Design review of a minibinder against a Clostridium DUF2922 domain-containing protein

Target sequence: MEYTLAMNFLTESGLKTTLSVSGVKTSLTKDEVNALMDIVISKNIFETNSGDLVKKAGAQLTQRQVTKFDVA

Starting binder, 88 residues: MSESQRRALEAFIRAQPAAHKDDRREYQRRMKMLLKYALAFSEEEKREVYEVFEEAYRRAAREELGKMSRRGRRLFRKAWEVVRDAFG

Modelled complex:
């Protein structure tokens, strides 16, 4: 079972871009996500062709489950 | 976290100061990995990791910082701030 966090940002030009991270802890909270996204913006960690990431535009936590059927 | 995962993380952490040379693409790749670890660990695990990171960064500042280019020193200091904010 795997949890993936997709963090959406707006660039200076207004384009939406997504940073996705897999293997996140199952107890991830809104406050932790908010704080990390604030660091991404304030430290200007990532440059894009559309400018710096300047605004948070949402985040989604996705759980992937795989059910296998033994079919013969 | 398994023991093998912990050992891999410690190796990654200790390599981070040297990985922040003048290569911006590698810098951004390393930053994404740091975010991954910050999202994977409990608060207690983050505290332990932070101490290892700080020790590695302080050692590199004493021994390697003066040998880096101006751009490399800037990236090194930014990476240190990210670690402090994300894990500290």

The site on the target was largely hydrophobic. It combined a helix face (Leu36, Ile39, Val40), strand residues (Leu5, Leu19, Val21) and two loops, one bearing Val24 and Leu28, the other Ile45 and Phe46. The target's Lys25, Glu32, Lys43 and Glu47 supplied the charges.

The starting binder laid its second helix across this site, from Arg24 at target Glu47 to Leu39 among the target's leucines and valines. Its fourth helix met the region around target Lys43. Below, residues belong to the binder unless marked as the target's. All structures and binding effects here were computed, and only experiments could confirm them.

Design 1. Swapping Leu35 to Pro and Lys78 to Arg was predicted to be severely damaging. Leu35 had rested against target Leu36, Val40 and Phe46, while Lys78 had hydrogen-bonded to the backbone of target Lys43 and Asn44. No reliable binding pose emerged. Proline lacks a backbone amide hydrogen and probably disrupted the second helix, although its effect was not isolated.

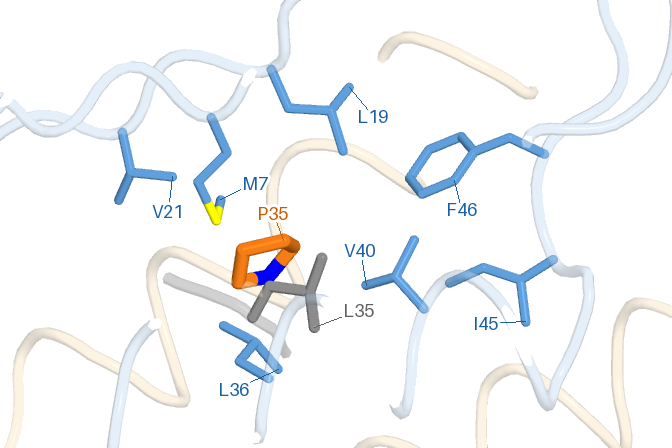
Leu35 to Pro near target Leu36, Val40 and Phe46, with the old side chain gray, the new one orange and target residues blue. The close-ups each come from a single predicted structure, whose polar contacts are dashed; a bond that most other predictions lack is treated as absent in the text.

Design 2. With Arg24 to Ile, Leu35 to Val and Asp85 to Glu, predicted affinity was essentially unchanged. The salt bridges from positions 24 and 85 to target Glu47 and Lys43 disappeared, and the shorter Val35 reached only target Leu36. New contacts may have compensated: Gln28 hydrogen-bonded to the backbone of target Glu47, and Ala38 met target Leu36. The starting design remained the running best.

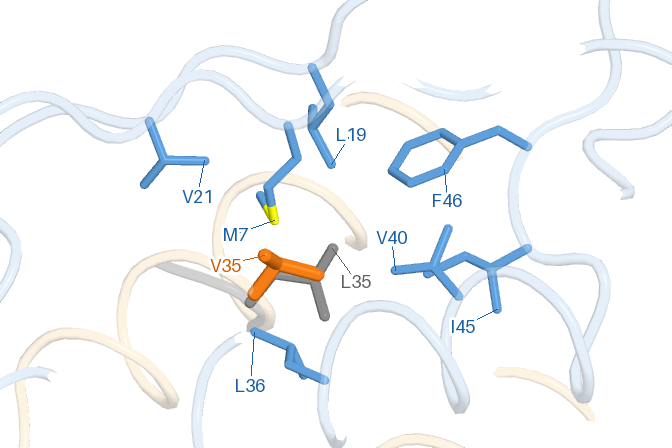
Leu35 to Val, with target Leu36, Val40 and Phe46.

Design 3. Met31 to Ala, Ser42 to Pro and Glu43 to Asp gave a design expected to be a much weaker binder. It could not be placed on the target with confidence. Met31 had covered target Ile45 and Phe46, which alanine would struggle to reach, and proline may also have distorted the loop after the second helix.

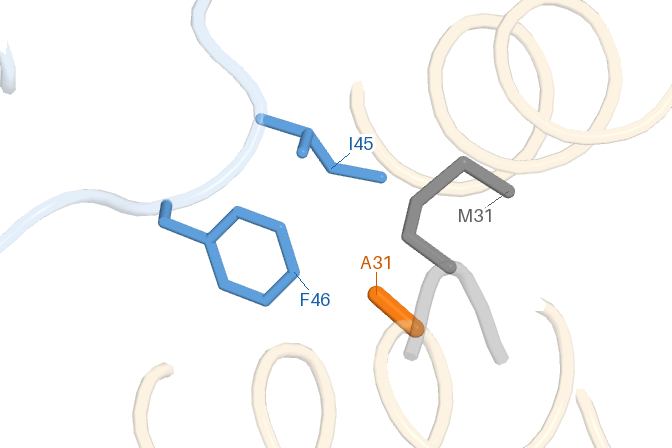
Met31 to Ala beside target Ile45 and Phe46.

Design 4. After swaps of Leu39 to Phe and Lys78 to Asn, predicted affinity decreased. Phe39 kept leucine's contacts and added target Met7 and Val33, while Ala38 replaced Leu35 against target Leu36. Asn78 lost the hydrogen bonds to the backbone of target Lys43 and Asn44. Either those lost bonds or a shift caused by the bulky ring could have outweighed the extra packing.

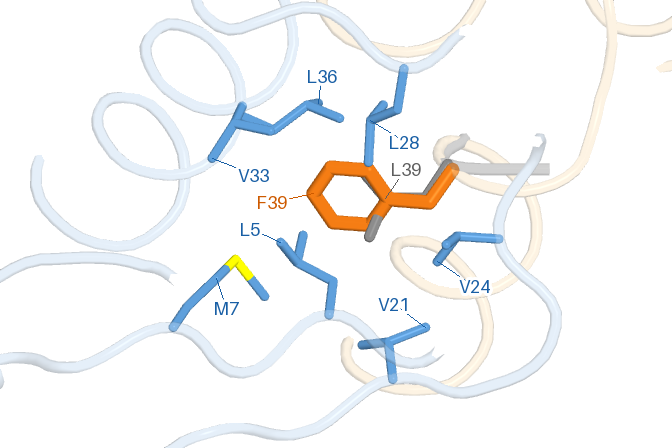
Leu39 to Phe among target Leu5, Met7, Val24, Leu28, Val33 and Leu36.

Design 5. Together, Leu39 to Thr, Ser42 to Trp and Asp85 to Trp were predicted to diminish binding sharply. No dependable complex was obtained. Threonine was probably too small and polar for the pocket lined by target Val24, Leu28 and Leu36, and tryptophan could not replace Asp85's salt bridge to target Lys43.

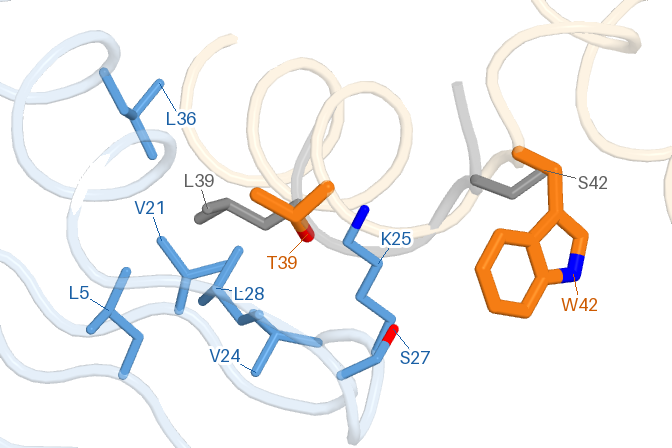
Leu39 to Thr and Ser42 to Trp, with target Val24, Lys25, Leu28 and Leu36.

Design 6. The combination of Arg24 to Phe, Leu39 to Ile and Phe41 to Tyr was expected to make a weaker binder. Its pose was uncertain. Phenylalanine removed the charge that had paired with target Glu47, and isoleucine, branched closer to the backbone, may have fitted Leu39's pocket poorly. Phe41 had bonded to target Lys25 through its backbone, which said little about its side chain.

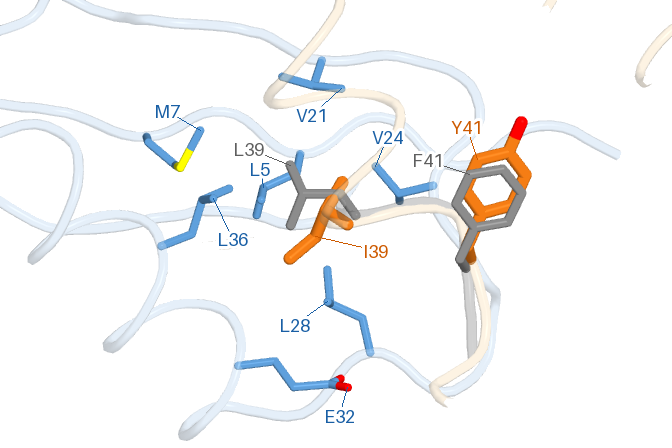
Leu39 to Ile and Phe41 to Tyr near target Val24, Leu28, Glu32 and Leu36.

Design 7. Changing Met31 to Val, Glu43 to Lys and Lys78 to Leu lowered predicted affinity. Val31 still touched target Ile45 and Phe46, and position 43 no longer held a negative charge near target Glu32. However, Leu78 traded hydrogen bonds for packing against target Lys43 and Ile45. Target Lys43 also lost contact with Val82 and lay near the positive Arg84. As in design 4, losing Lys78's bonds may have mattered.

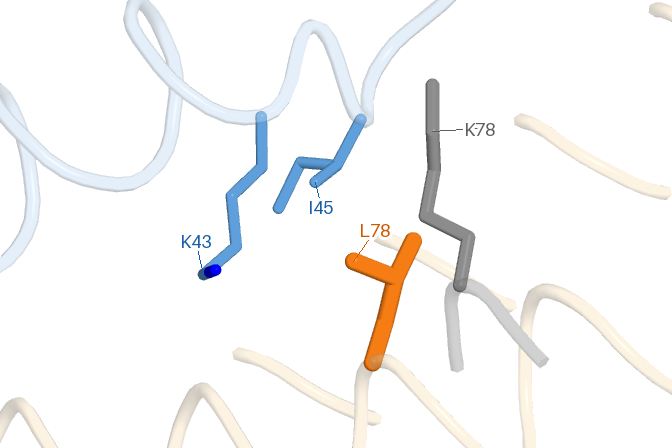
Lys78 to Leu beside target Lys43 and Ile45, with the old binder overlaid on the new pose.

Design 8. Gln28 to Glu and Glu44 to Arg were predicted to boost binding, and this design became the running best. Glu28 stayed against target Phe46 and gained a hydrogen bond to the backbone of target Glu47, despite their like charges. Position 44, in the third helix, had no consistent target contact before or after. The new bond may have helped, but Gln28 had formed one in designs 2 and 7 without a net gain, so neither swap could take sole credit.

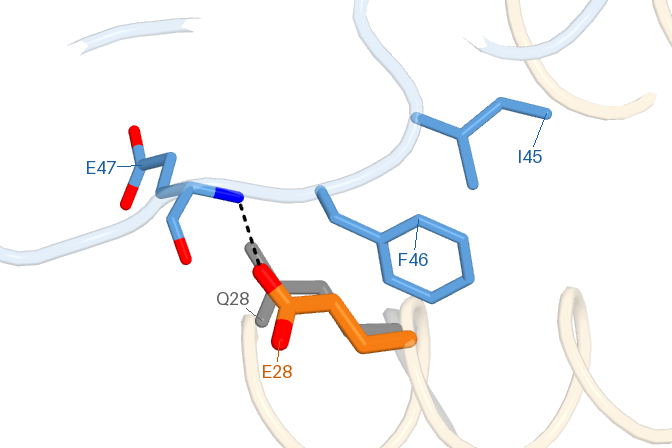
Gln28 to Glu, with target Ile45, Phe46 and Glu47.

Design 9. With Arg24 to Glu and Phe41 to Ile, predicted affinity fell steeply. In the running best, Arg24 had formed a salt bridge with target Glu47 and hydrogen bonds to the backbone of target Asn44 and Ile45. Glutamate would be expected to lose these and repel target Glu47. No trustworthy pose was available to confirm this or to clarify the role of Ile41.

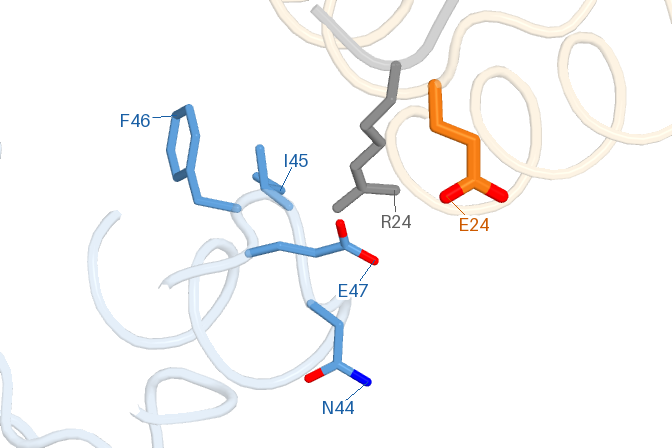
Arg24 to Glu, overlaid on the earlier pose beside target Asn44, Ile45, Phe46 and Glu47.

Design 10. Arg24 to Lys, Leu39 to His and Ala40 to Asp were predicted to be highly damaging. The binder found no convincing position. Lysine preserved the charge at position 24, so the likelier problem lay at the end of the second helix, where polar histidine replaced a pocket-filling leucine and aspartate added a charge beside it.

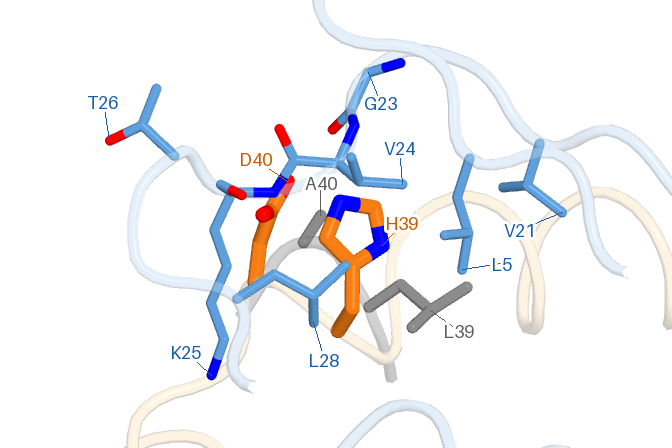
Leu39 to His and Ala40 to Asp, overlaid on the earlier pose near target Gly23, Val24, Lys25 and Leu28.

Design 11. Swapping His20 to Leu, Tyr27 to Phe and Asp85 to Glu produced a design expected to be a stronger binder, and all three swaps were carried forward. Tyr27 had only grazed target Ile45, whereas Phe27 packed against it, plausibly because a ring without a hydroxyl suited that nonpolar side chain. Glu85 retained the contact with target Ile39 and the salt bridge to target Lys43. Position 20 still made no lasting contact. The individual contributions were not separated.

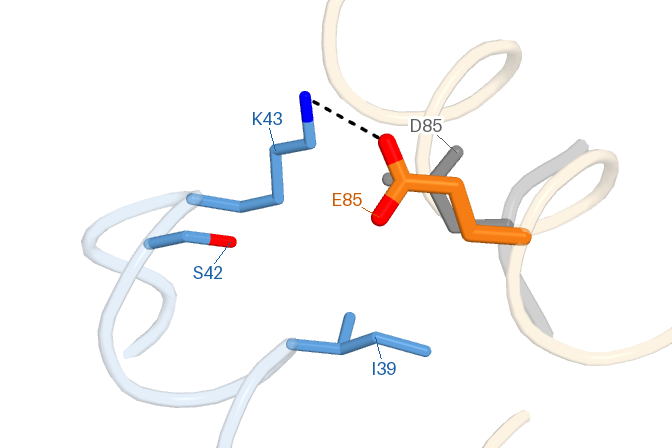
Asp85 to Glu beside target Ile39, Ser42 and Lys43.

Design 12. Pro17 to Lys, Lys21 to Arg and Glu54 to Lys were predicted to be advantageous, making this the running best. The contacts did not explain the gain. None of these positions engaged the target steadily, and contacts were lost between Arg24 and target Asn44, Leu39 and target Leu5, and Lys78 and target Lys43. Removing proline may have steadied the first helix.

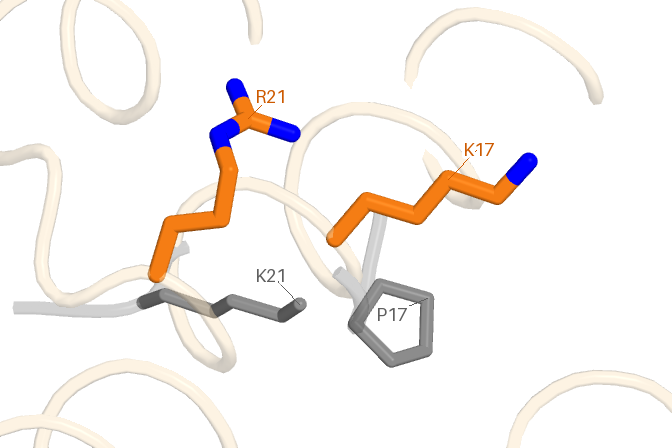
Pro17 to Lys and Lys21 to Arg, with the old binder overlaid on the new pose and no target residue near enough to draw.

Design 13. Leu39 to Trp, Phe41 to Val and Glu85 to Lys greatly decreased predicted affinity. The complex could not be modelled reliably. Tryptophan may have overfilled the space among target Val24, Leu28 and Leu36, while Lys85 would have faced target Lys43 with a like charge where there had been a salt bridge.

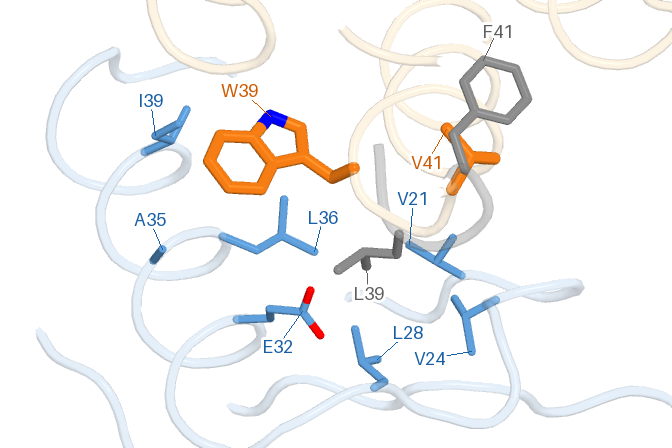
Leu39 to Trp and Phe41 to Val among target Val24, Leu28, Glu32 and Leu36.

Design 14. The design carrying Glu28 to Asn and Glu81 to Tyr was expected to be a far weaker binder. Asn28 still touched target Phe46 but lost the hydrogen bond to the backbone of target Glu47. Tyr81 lay against target Lys43 without pairing with its charge, and Glu85's salt bridge to that lysine vanished too. Since packing survived, and Met31 even gained contact with target Phe46, the lost polar interactions were the likely cause.

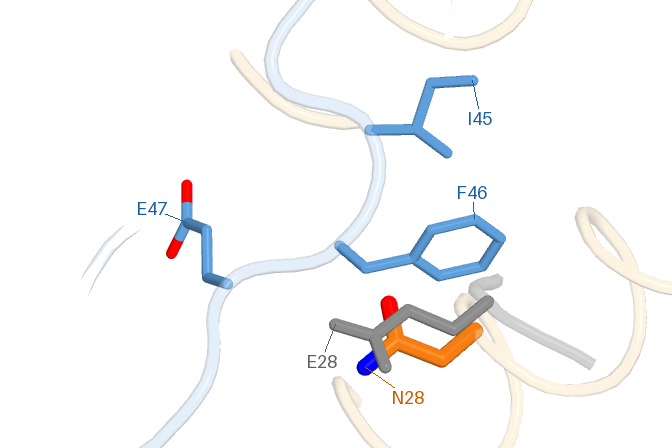
Glu28 to Asn near target Ile45, Phe46 and Glu47.

Design 15. Glu28 to Asp, Lys46 to Phe and Glu81 to Asn were predicted to diminish binding greatly. No clear pose resulted, even though Phe46 removed a positive charge near target Lys25. Aspartate may have been too short to reach the backbone of target Glu47, and neutral Asn81 could not form a salt bridge with target Lys43.

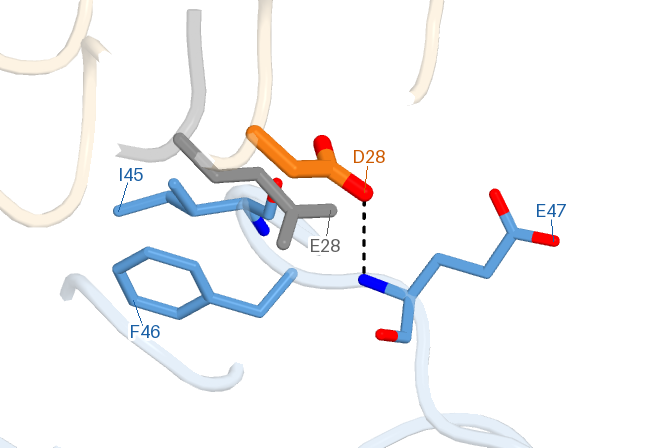
Glu28 to Asp, with target Ile45, Phe46 and Glu47.

Design 16. When Leu35 to Ile, Lys78 to Tyr and Glu85 to Trp were combined, predicted affinity dropped sharply. The binder's placement was unresolved. The swaps had put three interactions at risk: Leu35's packing against target Leu36 and Phe46, Lys78's bond to the backbone of target Asn44, and Glu85's salt bridge to target Lys43. Any of these could have contributed.

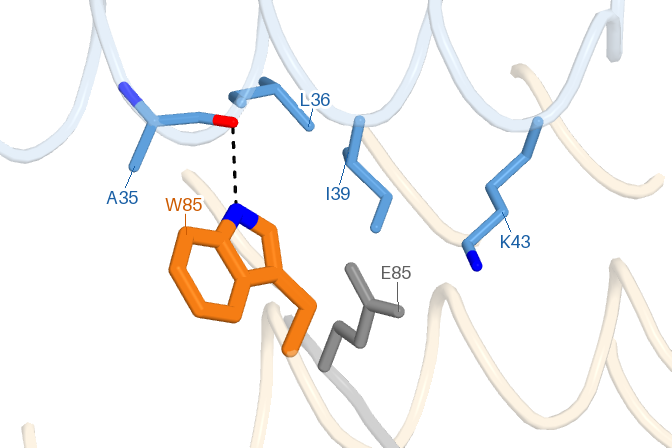
Glu85 to Trp beside target Ala35, Leu36, Ile39 and Lys43.

Design 17. Swapping Lys32 to Phe and Lys36 to Trp was predicted to be very damaging. No credible pose remained. Lys32 had stretched across target Leu19, Val21 and Phe46 and hydrogen-bonded to the backbone of target Ser20, while Lys36 had lain against target Val21 and Ser22. Lysine offers a flexible nonpolar stem and a polar tip, a combination that rigid rings probably could not reproduce along this strand.

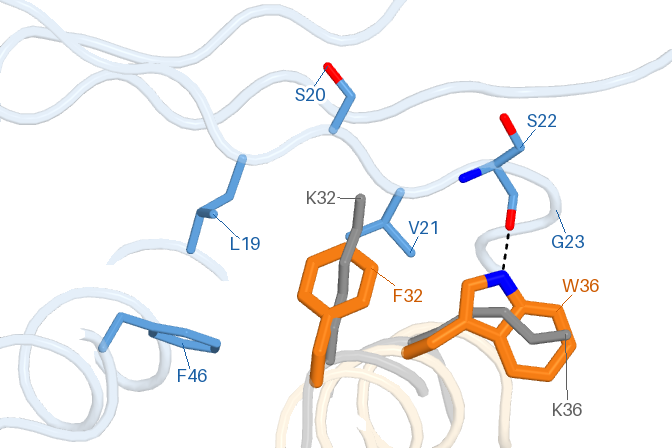
Lys32 to Phe and Lys36 to Trp near target Leu19, Ser20, Val21, Ser22 and Phe46.

Design 18. With Glu28 to Tyr and Leu35 to Met, the design was expected to be a much weaker binder. Tyr28 spread over target Ile45, Phe46 and Glu47 but lost the backbone hydrogen bond, and Met35 exchanged target Phe46 for target Ile45. Leu39 and Lys78 gained packing, Lys32 and Val82 lost some, and Arg24 no longer bonded to the backbone of target Ile45. The added nonpolar contact apparently could not make up for these losses.

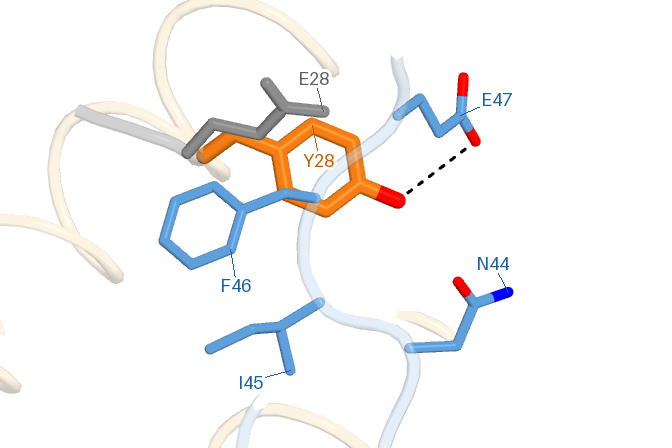
Glu28 to Tyr beside target Asn44, Ile45, Phe46 and Glu47.

Design 19. Leu39 to Ser, Lys78 to Arg and Glu81 to His brought a large decrease in predicted affinity. Ser39 kept its backbone bond to target Lys25 and its contact with target Val24, but no longer reached target Leu28 or Leu36. His81 touched target Lys43 without a salt bridge. Arg78 preserved the bond to target Asn44, which pointed to the underfilled pocket and the lost charge pair as the likelier causes.

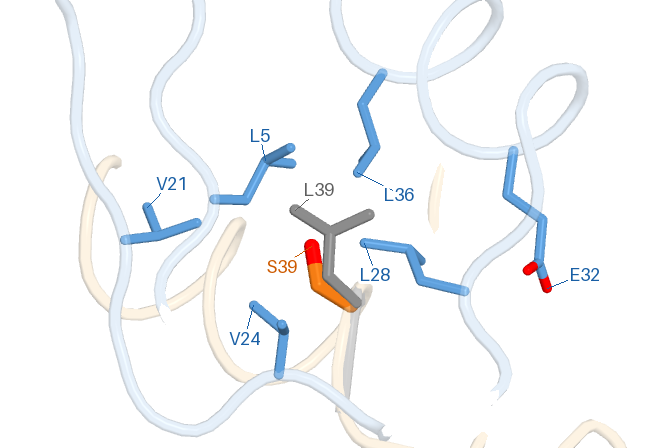
Leu39 to Ser among target Val21, Val24, Leu28 and Leu36.

Design 12 was the best overall and was expected to be a far stronger binder than the start. It carried Gln28 to Glu and Glu44 to Arg from design 8; His20 to Leu, Tyr27 to Phe and Asp85 to Glu from design 11; and its own Pro17 to Lys, Lys21 to Arg and Glu54 to Lys.

Final binder: MSESQRRALEAFIRAQKAALRDDRREFERRMKMLLKYALAFSEREKREVYEVFKEAYRRAAREELGKMSRRGRRLFRKAWEVVREAFG

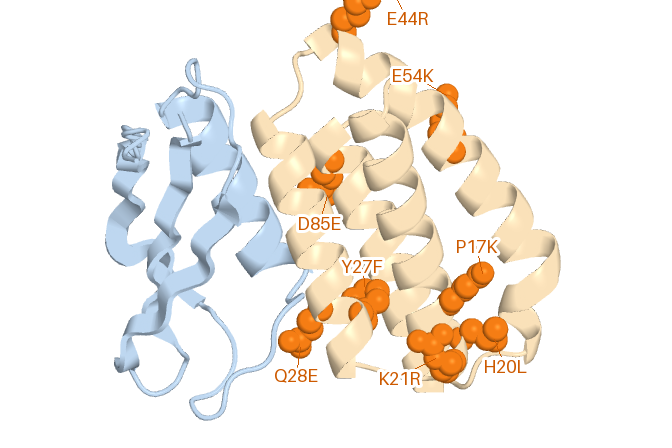
The whole final complex, with the target pale blue, the binder pale orange and side chains that differ from the start as orange spheres.

Because every design combined swaps, the preferences at single positions remained inferences. The predictions favored an unbroken second helix with medium-sized hydrophobic side chains at its center: Leu39 among target Val24, Leu28 and Leu36, Leu35 against target Leu36 and Phe46, and Met31, joined by Phe27, against target Ile45. Every design that replaced Leu39 fared worse, whether the substitute was larger, smaller, polar or differently branched. Valine at position 35 was tolerated in one combination.

Around that core, the predictions favored long polar side chains: Arg24 and Glu28 at the target's Ile45 to Glu47 loop, Lys32 and Lys36 along its strand, a hydrogen-bond donor such as Lys78 for the backbone of target Asn44, and acids at positions 81 and 85 for target Lys43. They also rewarded some swaps away from the interface. They disfavored designs with proline in the second helix, reversed charges at the salt bridges, or aromatic rings in place of these polar residues, even where the ring added packing.